A nanobody against archaeal Rpo5

The surface that the binder covers on Rpo5, a subunit of archaeal DNA-directed RNA polymerase, combines helices, strands and loops, with charged side chains interspersed among nonpolar ones. The binder is a nanobody of 122 residues whose variable loops are CDR1, CDR2 and CDR3. Every structure and binding outcome here comes from computation, not experiment.

Target sequence: MSEEPETVQVFNVLNHELVPVHEVLDEDEAKALMARYGVKEDQLPKIQVADPAARAAGARPGDIIRVVRMSPTAGKAVAYRFVVEY

Starting nanobody: QVQLVESGGGVVQAGGSLRLSCAASGSTISGKRLAWYRQAPGNVRRLVAAIGRIFDTTNYEDSVRGRFTISRDNAENTVSLQMNSLKPEDTAIYYCNVSSYIPGVGRYLDSWGQGTQVTVSS

Computed backbone of the complex, before any changes:
Amino acid sequence: MSEEPETVQVFNVLNHELVPVHEVLDEDEAKALMARYGVKEDQLPKIQVADPAARAAGARPGDIIRVVRMSPTAGKAVAYRFVVEY
Amino acid sequence: QVQLVESGGGVVQAGGSLRLSCAASGSTISGKRLAWYRQAPGNVRRLVAAIGRIFDTTNYEDSVRGRFTISRDNAENTVSLQMNSLKPEDTAIYYCNVSSYIPGVGRYLDSWGQGTQVTVSS
């Protein structure tokens, strides 16, 4: 018998993974992120400014984008991308 | 809102160097995205170099990487572009750009200078 919390979590993750949220970080958010993790922006995985998700977020080269997805195992998963122009 | 004045353009031999400067007034450049764009005759304006509004993280067009260096001076309210190993294809009008990100709207507001001519002769 599967647990209801795990079943509900799976449905929520699949729904959110189909429509992940992309947001450009403002200055305060980006500084807090870098202080929390102790890494420089250039050490982040990259996303092209031409990428449809980056374009929809209004991003420009040098921005950090937060990507929010729901995960089957962890619920909410957050990733960050550094915007570049190839 | 912010007014921008570029200087430092001119005519230089291939292999030479120039330093462009952009003086801002009317508002601080602190916390804003800074960039240099260029427009060659018959072409669209293209990004050359940018420095991030959050940190001094730089981004360069591939053809200038390793030759050009963008920098910001918040105390003097200026942005600069050091251009080394110049090539004839770098000939263009260079424009200073300052951008403010508006989080609630999710877009930038841009200010532009009038441009400064850079001509690289072979």

Numbering is sequential along each chain and follows no antibody scheme. Each round edits the best design so far.

Round 1. G104R and V105R put two positive charges into CDR3 of the starting design, which has no reliable placement on the target. The pair appears to have no effect on predicted binding and is dropped. Neither arginine finds a lasting contact, which may explain the indifference.

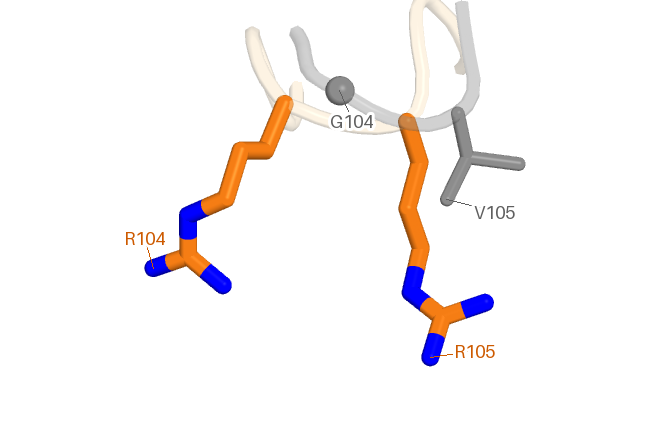
G104R and V105R are shown with old side chains gray and new ones orange; target residues, blue in close-ups, are too distant to be drawn. Here and below, any dashes link polar atoms that lie close in one sampled model; some don't hold up in repeat predictions, and the text doesn't count them.

Round 2. N59I in CDR2 and V105T in CDR3 also replace residues with no defined contacts. Relative to the starting design, the variant probably binds better in the model, and both edits are kept. Ile59 rests against target Pro61 and Phe82, while Thr105 has no steady partner. Covering that nonpolar patch is the likelier cause, although the edits are not separated.

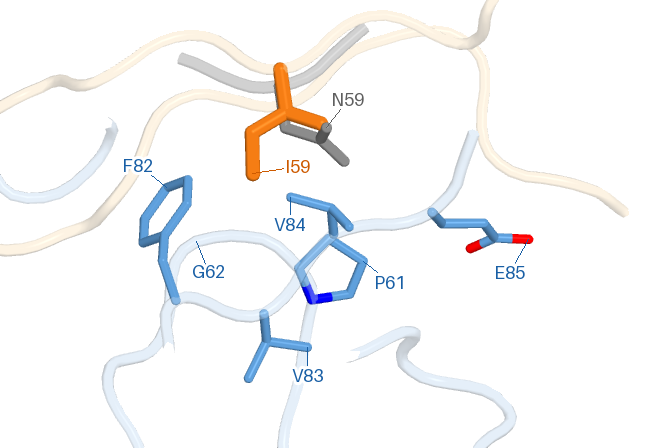
N59I is shown with target Pro61, Phe82 and Val84.

Round 3. F55W, Y101F and G106S come together. Binder Phe55 lies against target Ala30, Lys31, Met34 and Glu41; Tyr101 contacts target Asp26 and Val24, hydrogen-bonding to the latter's backbone; Gly106 grazes target Ala57 and Gly58. According to the structural model, the set decreases binding, so it is discarded. The variant has no dependable pose. Tryptophan may be too bulky for this helical site, but any of the edits could be responsible.

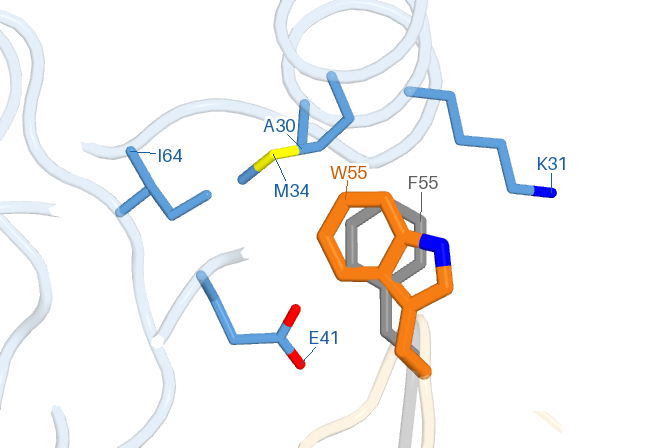
F55W is shown with target Ala30, Lys31, Met34 and Glu41.

Round 4. Here G52A is examined, at a CDR2 glycine with no persistent contact. Predicted binding is enhanced by it, and it is kept. Ala52 meets target Gly62, suggesting that the added methyl group fills a small gap over a residue with no side chain.

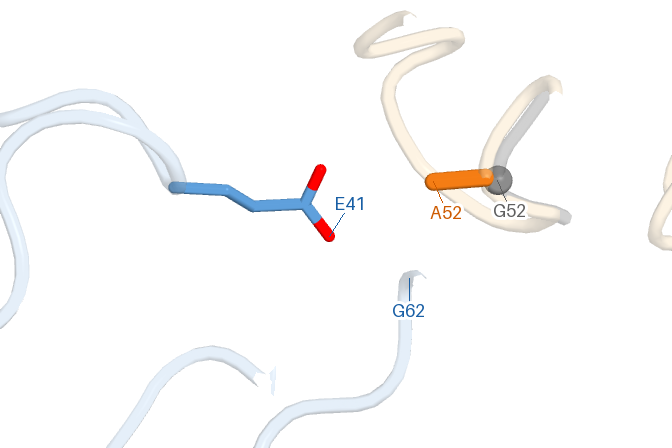
G52A is shown with target Glu41 and Gly62.

Round 5. S99D replaces a CDR3 serine that hydrogen-bonds to target Arg60. It appears to improve predicted binding and is carried forward. Asp99 forms a salt bridge with that arginine, and a close approach between the positive charges of binder Arg33 and target Arg60 disappears. Binder Arg33, Ala52 and Ile59 gain contacts with target Pro61, Phe82 and Val84, respectively. Better charge pairing probably lets the surrounding surfaces settle together.

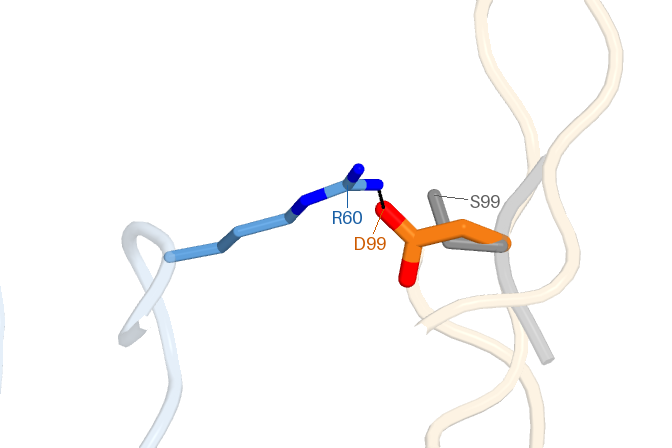
S99D is shown with target Arg60.

Round 6. D99E lengthens the acid paired with target Arg60. Y108E replaces a tyrosine that lies against target Arg60 and Asp63 and hydrogen-bonds to Asp63 and the Gly58 backbone. Relative to the best design so far, the variant is expected to bind far worse, and it is dropped. No trustworthy placement remains. Binder Glu108 may repel target Asp63, or Glu99 may be too long for the salt bridge.

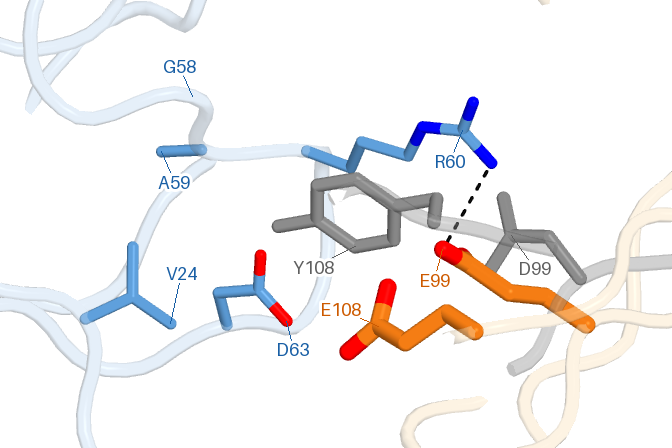
Y108E and D99E are shown with target Gly58, Arg60 and Asp63.

Round 7. I59N restores asparagine where isoleucine touches target Pro61, Phe82 and Val84, and D99A removes the acid facing target Arg60. According to the structural model, the pair greatly decreases binding; neither edit is kept. The binder's position becomes uncertain, plausibly because a nonpolar contact and a salt bridge are given up at once.

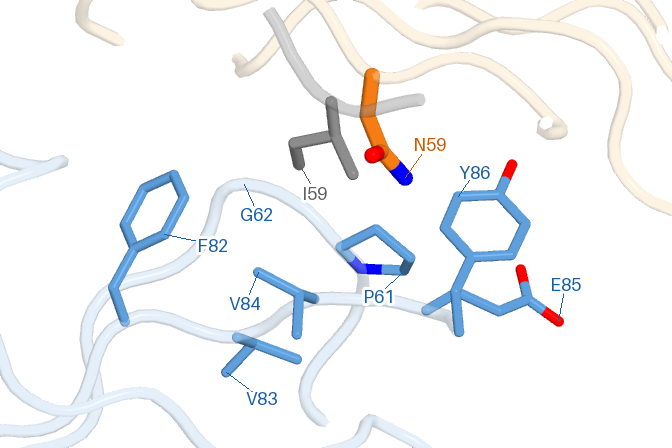
I59N is shown with target Pro61, Phe82 and Val84.

Round 8. Here Y101H, P103E and Y108I are examined. Binder Tyr101 touches target Val24, Pro103 brushes target Asp26, and Tyr108 engages target Gly58, Arg60 and Asp63. Predicted binding is essentially unaffected, and the edits are not adopted. His101 still touches target Val24, Glu103 sits near the like charges of target Asp26 and Glu29, and Ile108 only skims target Gly58. CDR2 loses contacts with target Leu25, Ala30 and Lys31 but gains others with Glu41. These gains may compensate, though the contacts do not fully explain the tie.

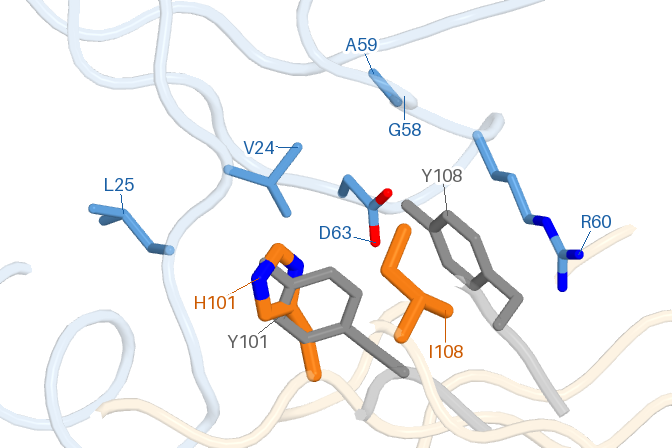
Y108I and Y101H are shown with target Val24, Gly58, Arg60 and Asp63.

Round 9. F55Y adds a hydroxyl to the ring against target Ala30, Lys31, Met34 and Glu41, D99F removes the acid bridging to target Arg60, and Y101F alters the ring on target Val24. Together they appear to impair predicted binding severely and are discarded. No clear pose emerges. Replacing a paired charge with a bulky ring is a plausible cause, but it is not isolated.

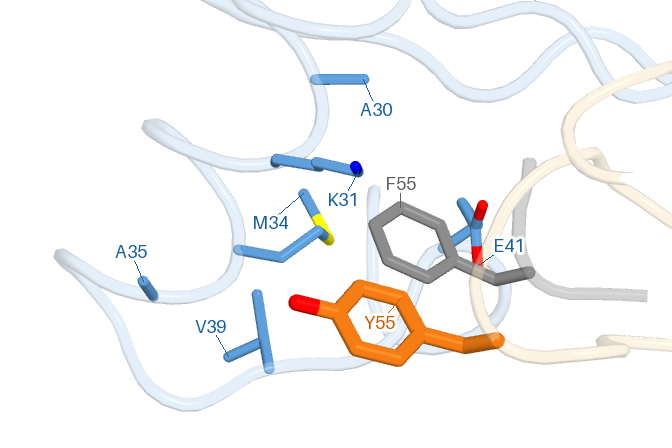
F55Y is shown with target Ala30, Lys31, Met34 and Glu41.

Round 10. R53Y replaces a CDR2 arginine that forms a salt bridge with target Asp63 and a hydrogen bond to the target Leu25 backbone. Relative to the best design so far, it probably binds worse in the model, so arginine stays. Tyr53 makes only glancing contact with target Glu41 and Asp63. Its neighbors rearrange, with binder Phe55 trading target Ala30 and Lys31 for Lys40. A neutral ring presumably cannot replace arginine's charge and reach.

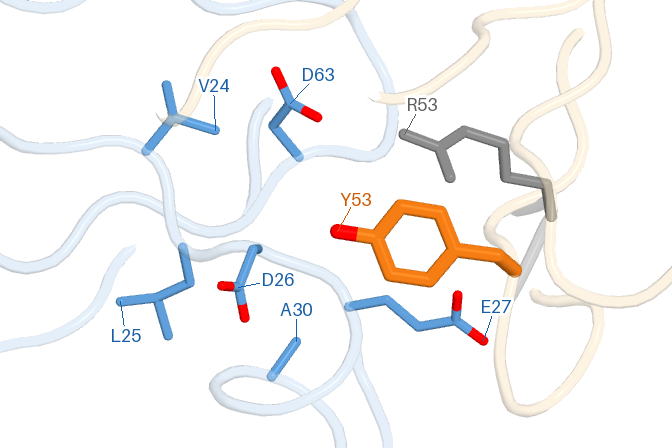
R53Y is shown with target Leu25, Ala30 and Asp63.

Round 11. Y108N removes the ring that engages target Gly58, Arg60 and Asp63, while D110E lengthens another acid paired with Arg60. According to the structural model, the pair sharply decreases binding, and it is dropped. The variant cannot be placed reliably. Asparagine may be too short or glutamate too long for this site.

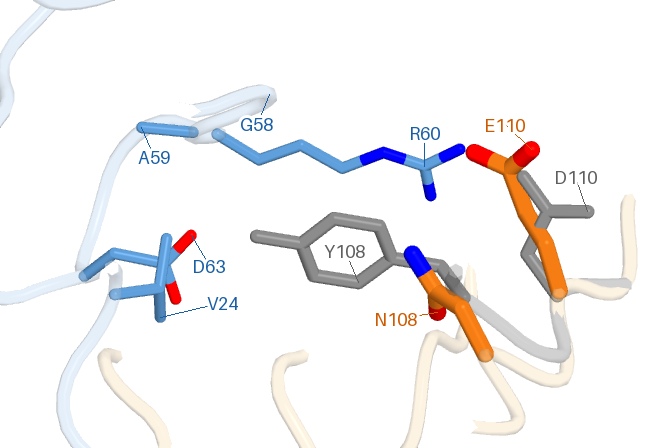
Y108N and D110E are laid onto the earlier design's pose beside target Gly58, Arg60 and Asp63.

Round 12. Here Y101F and G104R are examined. Binder Tyr101 touches target Val24, and Gly104 has no steady partner. Predicted binding is enhanced by the pair, and both are kept. Phe101 lies against target Val24 and Asp26, while Arg104 makes no lasting contact. The ring may fit better, or the added positive charge may suit this acidic target from a distance.

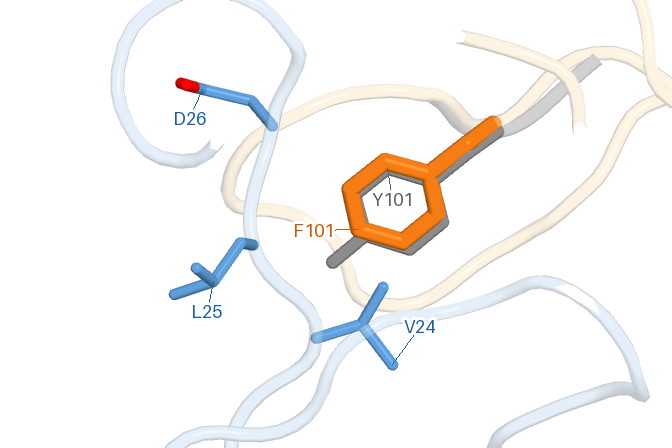
Y101F is shown with target Val24, Leu25 and Asp26.

Round 13. I54T puts a smaller, polar residue where CDR2 leans on target Glu27 and Lys31. It appears to impair predicted binding greatly and is rejected. Thr54 still touches target Lys31 and hydrogen-bonds to target Glu41, but binder Arg53 loses its bond to target Leu25, and binder Phe55 leaves target Ala30. Isoleucine's bulk probably helps position both neighbors.

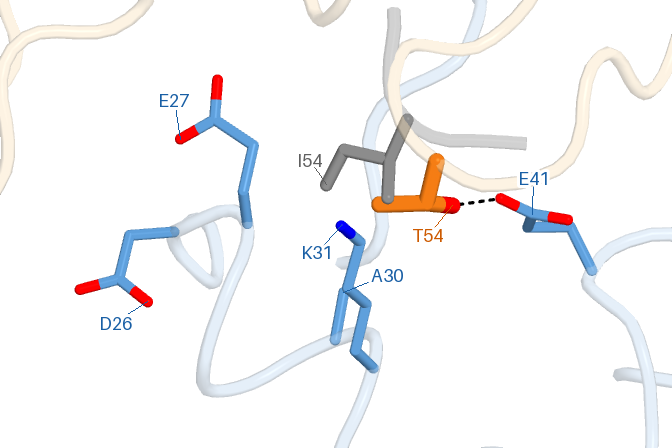
I54T is shown with target Glu27, Lys31 and Glu41.

Round 14. I54T, at the isoleucine touching target Glu27 and Lys31, now accompanies F101Y, at the ring on target Val24 and Asp26. Relative to the best design so far, the pair is predicted to bind worse and is dropped. Thr54 touches target Glu27 and Ala30 and bonds to Glu41, and its neighbors suffer the same losses as before. Tyr101 retains the ring's contacts. The milder penalty is unexplained, and it cautions against crediting phenylalanine alone in round 12.

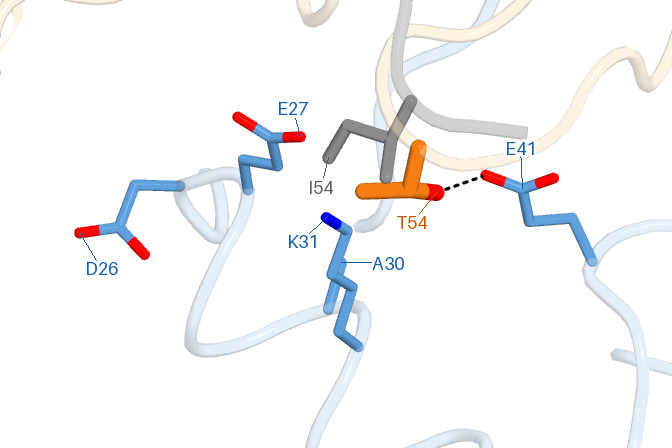
I54T is shown with target Glu27, Ala30 and Glu41.

Round 15. D56H, I102N and Y108H come together. Binder Asp56 grazes target Glu41, Ile102 has no stable contact, and Tyr108 engages target Gly58, Arg60 and Asp63. According to the structural model, the set increases binding, and it is kept. His108 preserves the hydrogen bonds and still lies against target Arg60, His56 only brushes target Glu41, and Asn102 remains unengaged. Binder Ile54 and Thr57 lose packing against target Lys31 and Glu41, respectively. Removing an acid near target Glu41 may help, but no single edit can be credited.

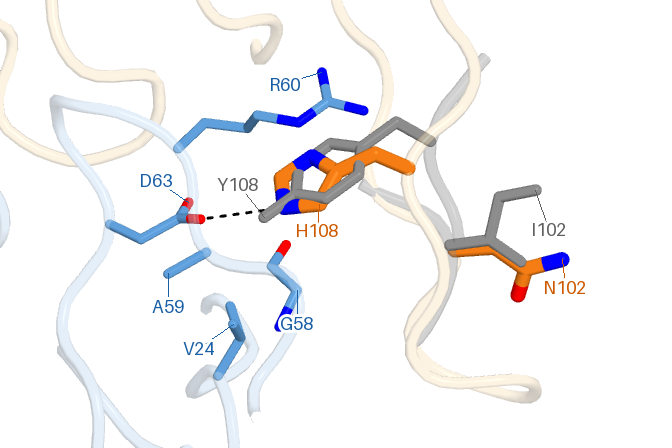
Y108H and I102N are shown with target Gly58, Arg60 and Asp63.

Round 16. Here R33L is examined, at a CDR1 arginine that lies along target Arg60 and Pro61 and hydrogen-bonds to the Pro61 backbone. Predicted binding is greatly diminished by it, so arginine stays. The variant has no settled pose, perhaps because leucine is shorter and its side chain cannot donate that bond.

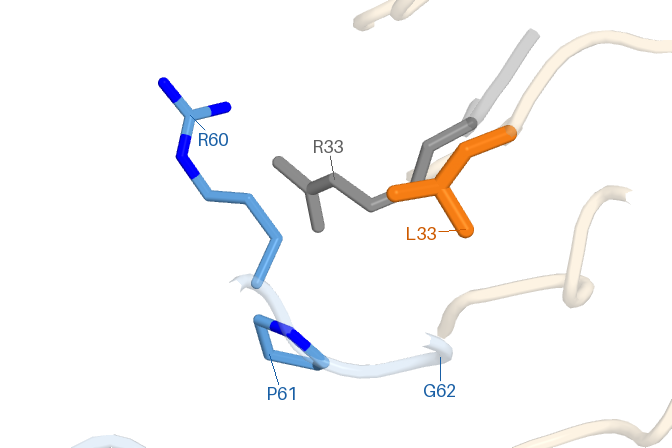
R33L is shown with target Arg60, Pro61 and Gly62.

The best design overall is that of round 15, carrying G52A, D56H, N59I, S99D, Y101F, I102N, G104R, V105T and Y108H. It is predicted to bind far better than the start, through a confidently modelled interface.

Final nanobody: QVQLVESGGGVVQAGGSLRLSCAASGSTISGKRLAWYRQAPGNVRRLVAAIARIFHTTIYEDSVRGRFTISRDNAENTVSLQMNSLKPEDTAIYYCNVDSFNPRTGRHLDSWGQGTQVTVSS

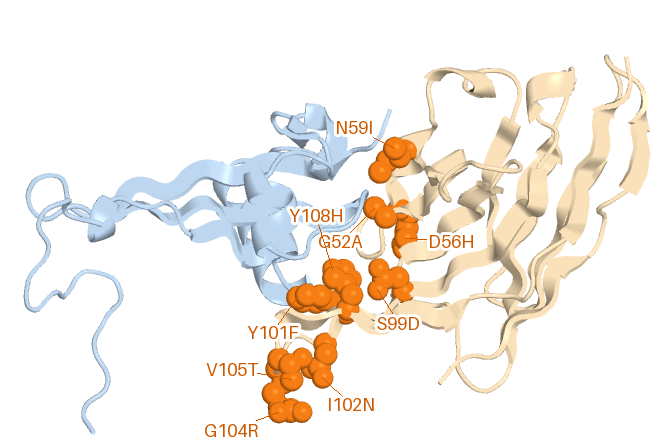
The final complex is shown with the target pale blue, the binder pale orange and side chains that differ from the start as orange spheres.

The predictions favor a binder that surrounds target Arg60 with the short acids Asp99 and Asp110, while binder Arg33 bonds to the adjacent backbone. Histidine or tyrosine at binder position 108 links target Gly58 and Asp63, although isoleucine is tolerated in one combination.

Over target Pro61, Gly62 and Phe82, they favor nonpolar side chains, small at binder position 52 and larger at 59. Binder Arg53 pairs with target Asp63, and hydrophobic Ile54 and Phe55 cover the target's helical surface. A ring at binder position 101 covers target Val24, and the unedited framework residues Leu47 and Asp62 reach target Glu85 and Tyr86.

The clearest changes to avoid are R33L, R53Y and I54T, each of which weakens predicted binding alone. Replacing binder Asp99, enlarging Phe55, lengthening Asp110, restoring Asn59 or placing glutamate or asparagine at 108 also looks unfavorable, though that evidence comes only from combined edits.